The target was a DUF3850 domain-containing protein from Acetobacteraceae.

Target sequence: MRATHELKVSPVYYGSLVDRTKTAEVRLNDRCYQVGDICVLRPYNKSLGFLSEGIVREITHILYHQEFEGLAPNYVMLSFGAAP

Starting nanobody, numbered sequentially along the chain: QVQLQESGGGLVQAGGSLRLSCAASGSSFILGFMGWYRQAPGKEREFVAAIFGPSVGSYADSVKGRFTISRDNAKNTVYLQMNSLKPEDTAVYYCAVMTKRDIDKLYWGQGTQVTVSS

Backbone model:
Amino acid sequence: MRATHELKVSPVYYGSLVDRTKTAEVRLNDRCYQVGDICVLRPYNKSLGFLSEGIVREITHILYHQEFEGLAPNYVMLSFGAAP
Amino acid sequence: QVQLQESGGGLVQAGGSLRLSCAASGSSFILGFMGWYRQAPGKEREFVAAIFGPSVGSYADSVKGRFTISRDNAKNTVYLQMNSLKPEDTAVYYCAVMTKRDIDKLYWGQGTQVTVSS
């Protein structure tokens, strides 16, 4: 069974995630992300809270920090496609 | 620094329309989130509408179908078109923005009064 992750995203970038001009997120790998996992991306600000129920995406690729020096230790880049 | 100036408020009869504007000025910036909130006397500030990026809008249930949020990037201005106004829409309306330069910084305007009579 694929895992589901609820992820807080910046309201500044949320519109681009919705229209898919932004298709990736760089984050600390503080969860066991795997290709095929589902992410619910919700715009969040600490003063305003959650600003939407969000959008659903599937992780289609993960770039690990060991593969690319530009990522800080324990960071990943998650690439997203449409939810199944 | 971003400074926000709301305008377009006023007194209107129920069923009428108003268009609020929020013009952003200051240092060079890219607006990414823009929203409208309102506060009636004795009540907490509540969400009205937001626009994320160029066209992704969100609305409170109480205003859906009556209010439309839009933006003009050339003027760094967000608009709230308010139609079919009701007395319960009476409040001070505040715009809020976040920019790509500082994604944690929330900027608020000073507010504009909207009063819907009868």

All structures here were modelled, and every effect on binding is a prediction rather than a measurement.

## Round 1: D104W

The change was D104W, in the binder's CDR3, and the predicted hold on the target was neither tighter nor looser. D104 had only grazed target N45. Tryptophan lay against target V9 and S10, and its backbone hydrogen-bonded to N45. Binder I103 also engaged target S10, but M98 lost target V12. The added contacts brought no net benefit, so the starting design remained the baseline.

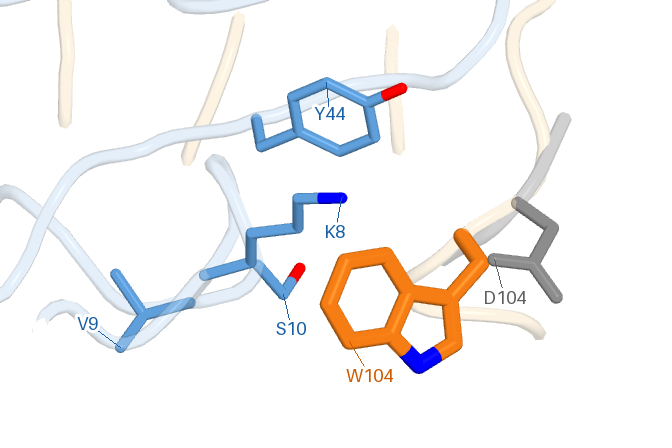
D104W beside target K8, V9, S10 and Y44, with the old side chain gray, the new one orange and target residues blue. In every panel, a dashed line is a polar contact in that particular model; the text counts only contacts that most of the models share.

## Round 2: V56T and I103P

The V56T/I103P variant was predicted to bind about as well as the baseline. In CDR2, threonine kept valine's contact with target V18 but lost G15. In CDR3, proline kept target V12 but lost Y13, while binder M98 slipped off V12. These lost contacts appeared dispensable, and neither swap was kept.

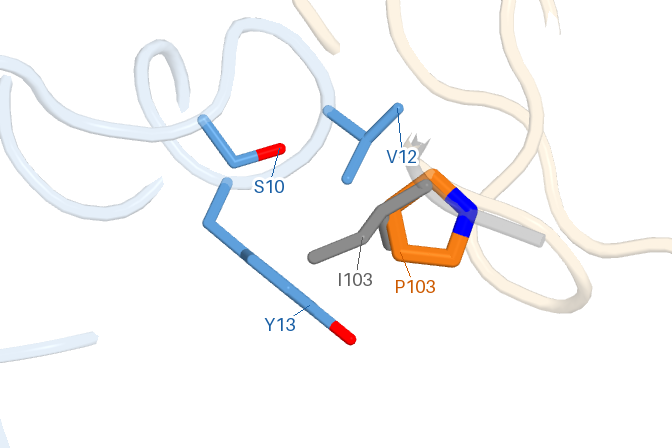
I103P with target S10, V12 and Y13.

## Round 3: G32I, V56T and I103A

The takeaway for G32I, V56T and I103A was that predicted binding deteriorated sharply. The variant could not be placed reliably on the target, leaving no new contacts to read. G32, in CDR1, had sat just within reach of target P11 and V12, so isoleucine may have crowded them, while alanine shortened a side chain that had covered target V12 and Y13. The set was dropped.

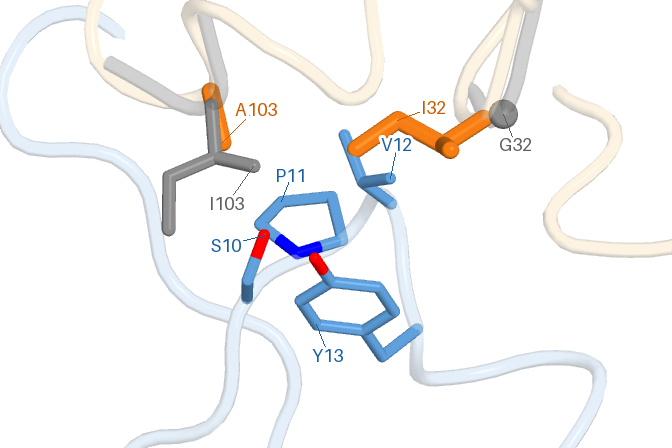
I103A and G32I laid onto the earlier design's pose, with target S10, P11, V12 and Y13.

## Round 4: G32A, F33L and F52Y

Bearing G32A, F33L and F52Y, the binder was expected to bind far less strongly, and its position on the target became uncertain. In the baseline, F33 of CDR1 had met target P11, L48 and L51, and F52 of CDR2 had met P11, Y14, P43 and L51. The swaps may have disturbed the fit to this largely nonpolar patch, though none could be blamed alone. All were discarded.

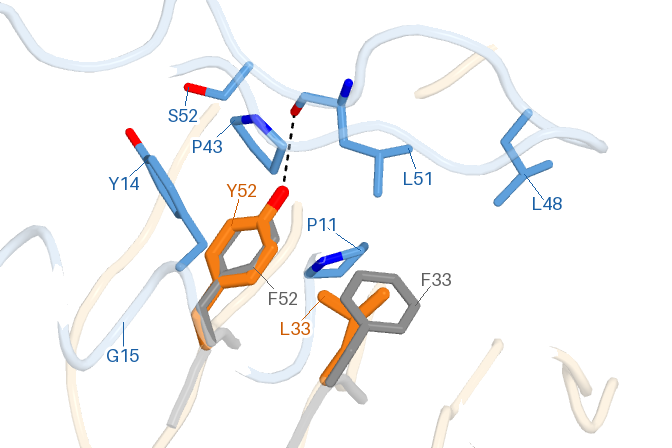
F52Y and F33L with target P11, Y14, G15, P43, L48, L51 and S52.

## Round 5: A96V, I103P and L106P

The changes were A96V, I103P and L106P, all in CDR3, and the predicted hold was tighter. Valine reached target L48, which alanine had not, and P106 kept L48 while adding target S47. P103 largely gave up isoleucine's packing on target V12 and Y13, and binder V56 left target G15.

Elsewhere, binder Y37 and S58 gained hydrogen bonds to the backbones of target L48 and L51, respectively, and framework F47 settled against L51. Closer seating on these target leucines plausibly explained the gain. The three swaps entered the baseline together.

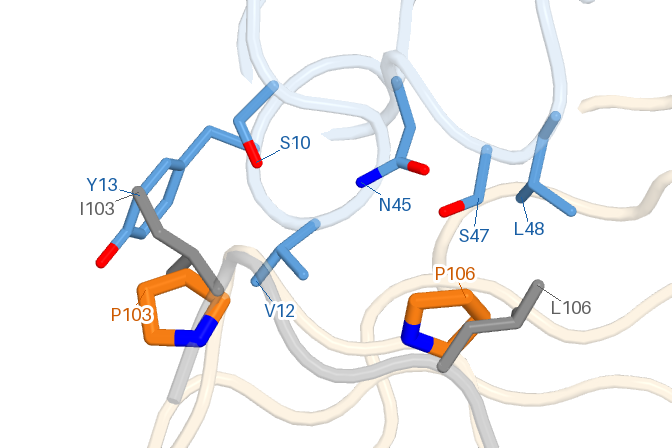
L106P and I103P with target S10, V12, Y13, N45, S47 and L48.

## Round 6: G32V and V56R

The G32V/V56R variant was predicted to bind much worse and was set aside. V32 gained packing against target V12, but the long, charged arginine lost the nonpolar contact V56 had made with target V18. Despite small gains elsewhere, binder F33 left target P11, and K100 left target V12 and Y13. Bulk at position 32 may have displaced these neighbours, although the arginine could also have contributed.

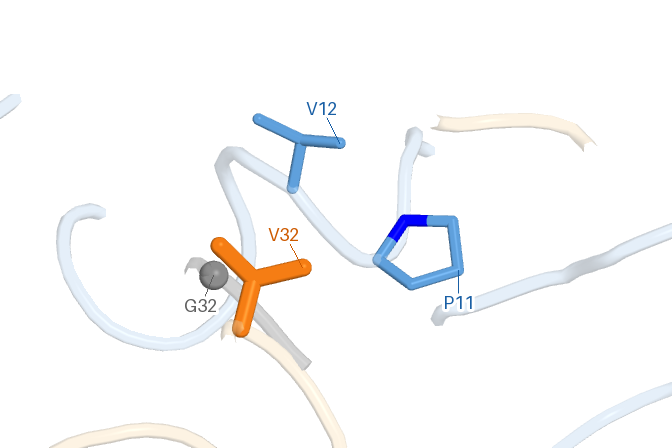
G32V with target P11 and V12.

## Round 7: F52H

For F52H, the takeaway was that computed binding deteriorated. Histidine retained phenylalanine's contacts with target P11, Y14, P43 and L51 and added a hydrogen bond to the P11 backbone. Binder V56 regained target G15, but S58 lost its bond to target L51. A smaller, more polar ring probably suited this hydrophobic site less well, so F52 stayed.

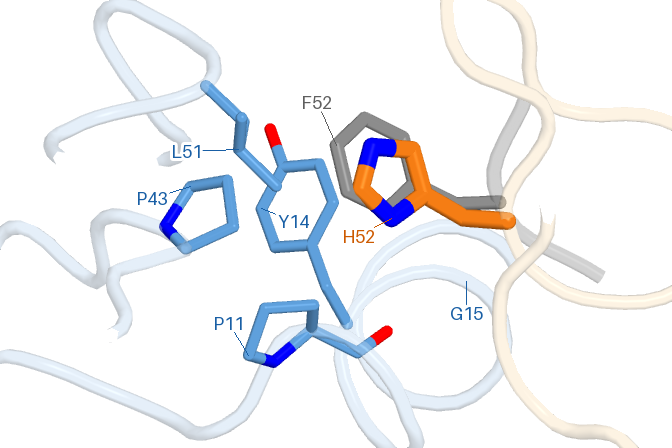
F52H with target P11, Y14, G15, P43 and L51.

## Round 8: F33R and K100Y

With F33R and K100Y, the binder was predicted to bind far less strongly, and no dependable arrangement of the complex emerged. Arginine brought a charge to where F33 had lain against target P11, L48 and L51, a likely cost. Tyrosine, however, also replaced a flexible CDR3 lysine that had rested on target V12 and Y13, so the cause remained unresolved. Neither was retained.

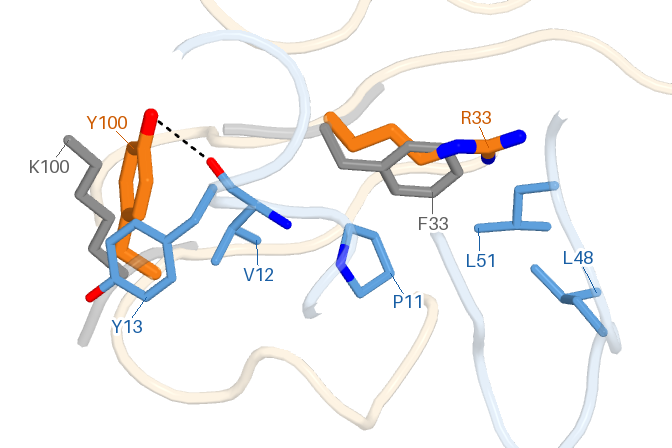
F33R and K100Y with target P11, V12, Y13, L48 and L51.

## Round 9: F52W

The swap was F52W, and the modelled hold was neither tighter nor looser. Tryptophan kept target Y14, P43 and L51, reached G15, and exchanged packing on P11 for a hydrogen bond to its backbone. Histidine had made that bond too, which suggested that a broad nonpolar ring mattered more than the bond. The baseline kept F52.

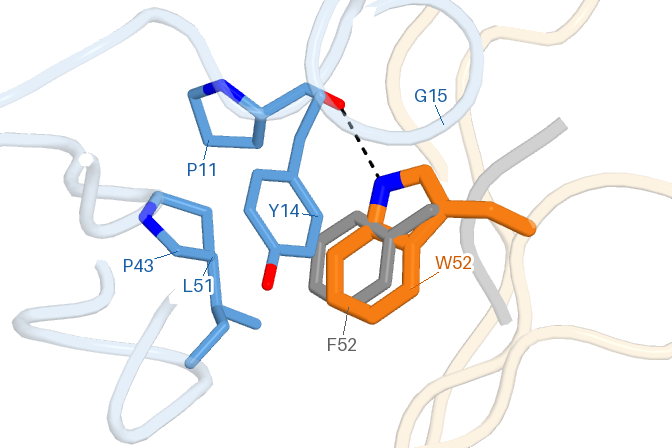
F52W with target P11, Y14, G15, P43 and L51.

## Round 10: F33L and T99M

The F33L/T99M variant was predicted to bind better and became the baseline. Leucine preserved the nonpolar contacts with target P11 and L51 while giving up L48. In CDR3, methionine only brushed target V12, as threonine had, and binder P103 picked up target Y13. The contacts did not clearly explain the gain or assign it to either swap, but L33 was evidently acceptable without its round 4 companions.

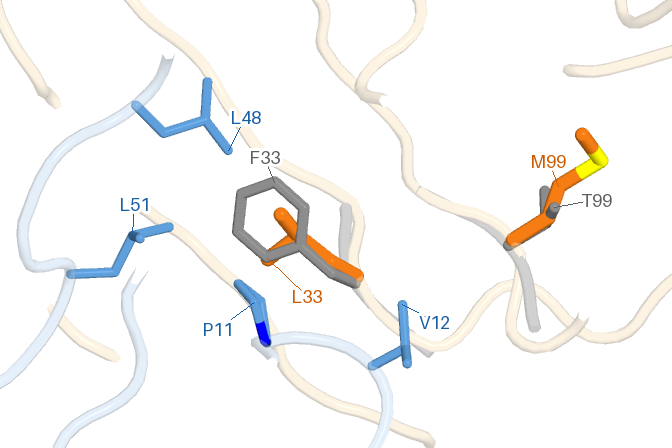
F33L and T99M with target P11, V12, L48 and L51.

## Round 11: D104Q

The takeaway for D104Q was that predicted binding held steady. Aspartate by now hydrogen-bonded to target N45 through its own backbone, and glutamine did the same. A main-chain bond can survive a change of side chain, which probably explained the tolerance, as with tryptophan earlier. D104 stayed.

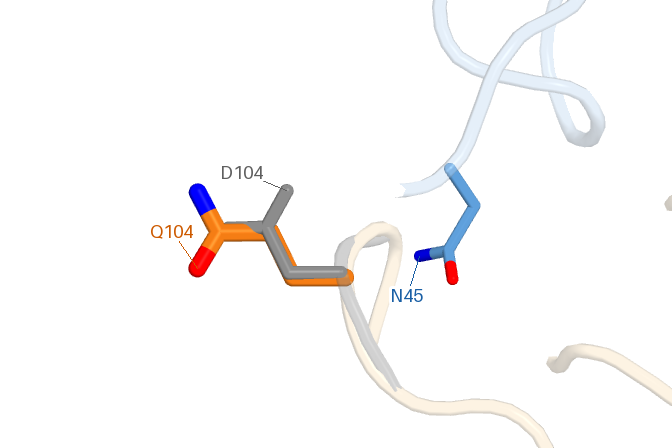
D104Q with target N45.

## Round 12: F52A, V56L and P103Q

Carrying F52A, V56L and P103Q, the binder was expected to bind far less strongly and had no trustworthy placement. Alanine removed the ring that had spanned target P11, Y14, P43 and L51, probably the main loss. Yet V56 had touched target V18, and P103 had met target Y13 and bonded to S10 through its backbone, so those swaps may also have mattered. The baseline stood.

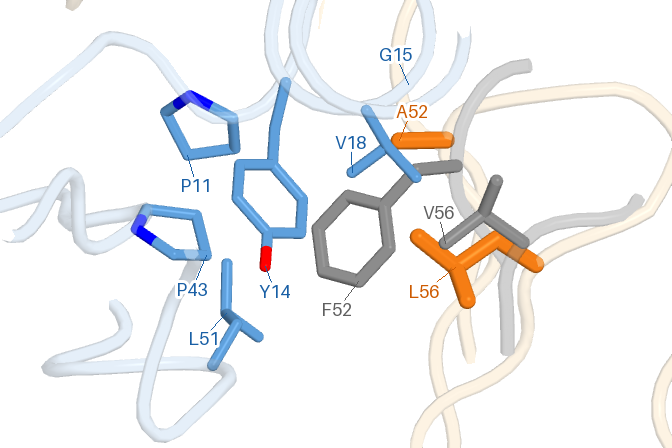
F52A and V56L with target P11, Y14, G15, V18, P43 and L51.

## Round 13: L33Y and S58G

The changes were L33Y and S58G, and the predicted hold was looser. Tyrosine touched target P11 and L51 as leucine had, but glycine removed the CDR2 serine's hydrogen bond to the L51 backbone. Binder Y37 also lost its bond to target L48, and F47 left L51. New packing elsewhere apparently did not compensate, and both swaps were dropped.

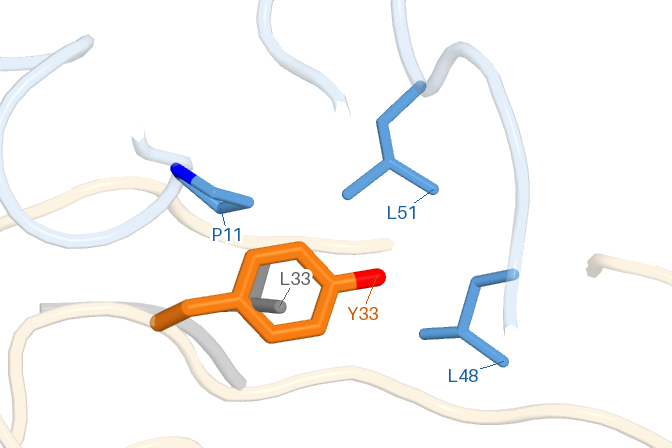
L33Y with target P11, L48 and L51.

## Round 14: M99F and P106S

The M99F/P106S variant was computed to bind worse and was not kept. Position 99 still only skimmed target V12, whereas the small, polar serine lost most of proline's contact with target L48. Binder D104 lost its bond to target N45, and K100 left target Y13. Proline's rigid ring may have helped to shape CDR3, though its removal was not tested alone.

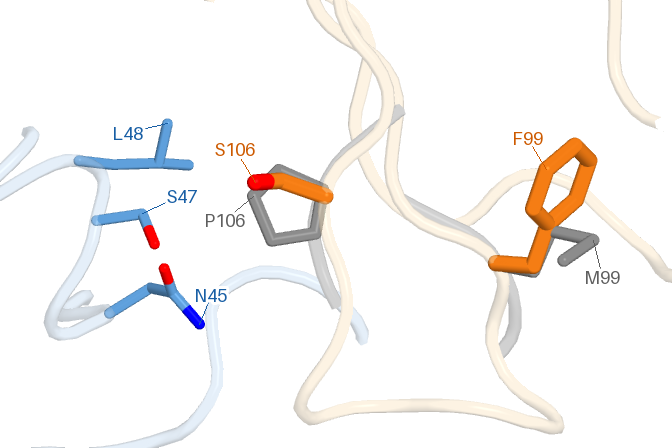
P106S and M99F with target N45, S47 and L48.

## Round 15: L33N and S58Y

For L33N with S58Y, the takeaway was a steep deterioration in predicted binding. Polar asparagine kept target P11 but lost L51, and tyrosine traded serine's bond to L51 for packing against target S52. As in round 13, binder Y37 lost its bond to target L48 and F47 lost L51, suggesting again that this stretch anchored the complex. Neither swap went forward.

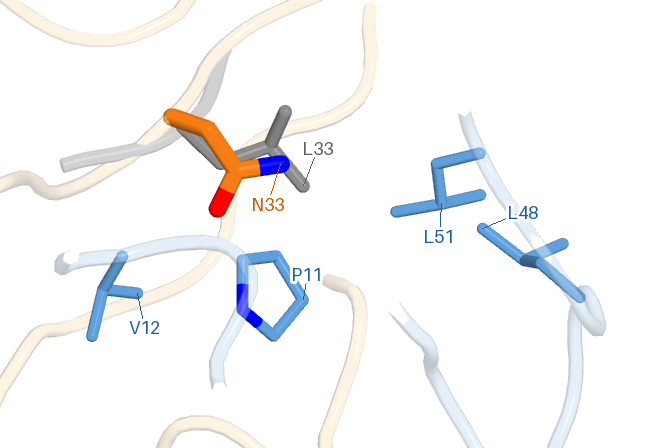
L33N with target P11, V12, L48 and L51.

## Round 16: G57T

Bearing G57T in CDR2, the binder was predicted to bind more strongly. Neither glycine nor threonine made a lasting contact with the target, but neighbouring V56 gained packing against target Y14 and G15. Threonine restricts the backbone more than glycine does, so it may have steadied the loop against the target helix. The swap joined the baseline.

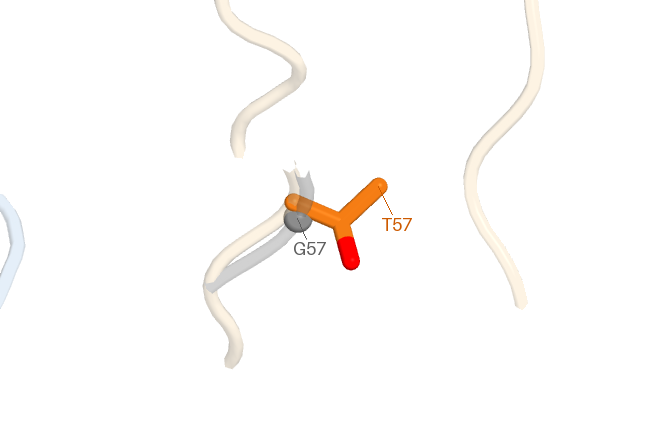
G57T, with no target residue near enough to be drawn.

## Round 17: A50R and F52L

The swaps were A50R and F52L, both in CDR2, and the modelled hold was much looser. Where alanine had scarcely reached target L51, arginine lay against it and bonded to its backbone. However, binder L33 and F47 both lost L51, Y37 lost its bond to target L48, and L52 fell short of target P43. Arginine may have displaced better partners while leucine underfilled the ring's site. Both were discarded.

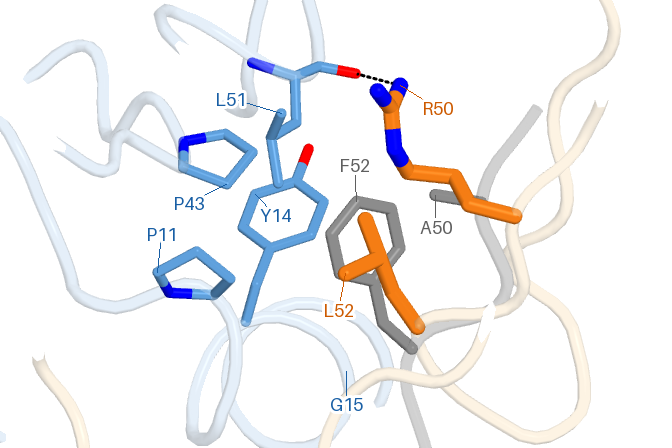
F52L and A50R with target P11, Y14, G15, P43 and L51.

## Round 18: L33Y, A50G and F52L

The L33Y/A50G/F52L variant was predicted to bind far worse, leaving the baseline unchanged. Y33 added target L48, G50 lost alanine's faint touch on target L51, and L52 lost target P11 while forming a backbone-to-backbone bond with G15. Binder V56 left target G15, and K100 left target Y13. The missing aromatic ring at 52 was again a plausible cause, though not an isolated one.

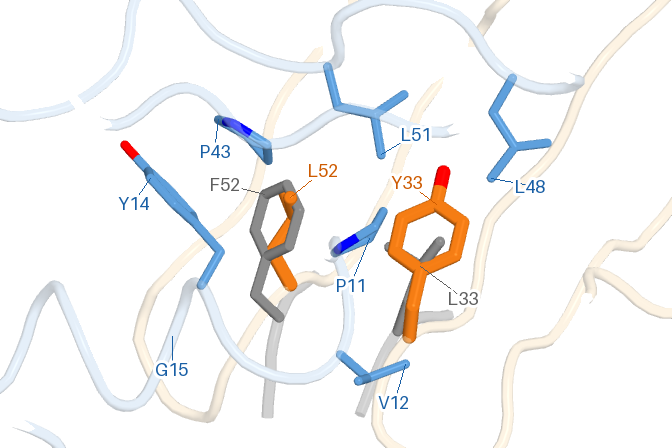
F52L and L33Y with target P11, V12, Y14, G15, P43, L48 and L51.

## Round 19: F52D

The takeaway for F52D was that predicted binding deteriorated severely. Aspartate hydrogen-bonded to the backbones of target Y14 and G15 and touched G15, but surrendered the ring's packing against P11, Y14, P43 and L51. Binder S58 also lost its bond to target L51. The new bonds probably could not repay the lost packing and the cost of drawing a charge out of water. F52 was retained.

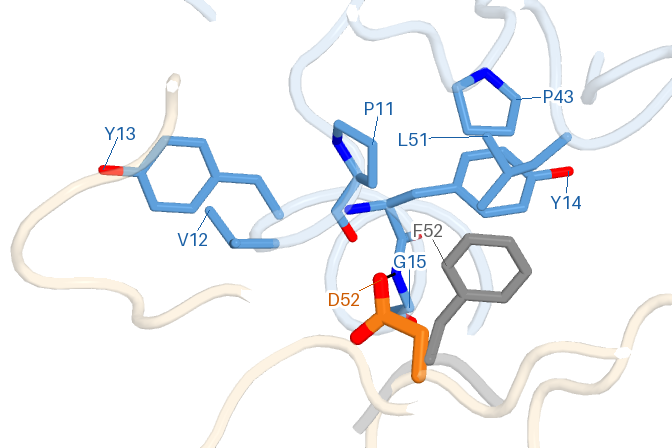
F52D with target P11, V12, Y13, Y14, G15, P43 and L51.

## What the predictions favored

The best design was the baseline from round 16, carrying F33L, G57T, A96V, T99M, I103P and L106P. It was predicted to bind far better than the start, with a confidently modelled interface.

Final sequence: QVQLQESGGGLVQAGGSLRLSCAASGSSFILGLMGWYRQAPGKEREFVAAIFGPSVTSYADSVKGRFTISRDNAKNTVYLQMNSLKPEDTAVYYCVVMMKRDPDKPYWGQGTQVTVSS

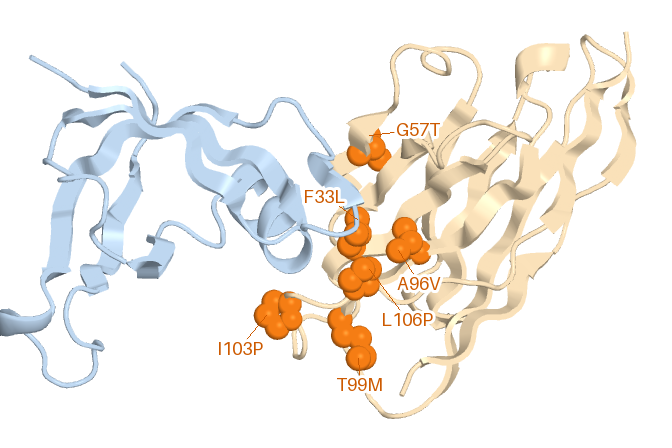
The whole final complex, with the target pale blue, the binder pale orange and side chains that differ from the start as orange spheres.

The predictions favored broad nonpolar coverage of target P11, Y14, P43, L48 and L51. Binder position 52 did best with phenylalanine or tryptophan. Around it, L33 and F47 covered target L51, while Y37, P106 and W108 covered target L48. Binder V56, M98, K100 and P103 lined the target's helical residues between P11 and V18, apparently aided by threonine at 57.

The favored hydrogen bonds accompanied this packing: binder Y37 and S58 to the backbones of target L48 and L51, and the backbones of binder 103 and 104 to target S10 and N45. The side chain at 104 mattered little.

The predictions argued most directly against a smaller polar or charged residue at 52, even one that added hydrogen bonds. Less certainly, because those swaps came in groups, they argued against enlarging binder G32, placing arginine at 33, 50 or 56, putting asparagine or tyrosine at 33, and giving up S58 or P106.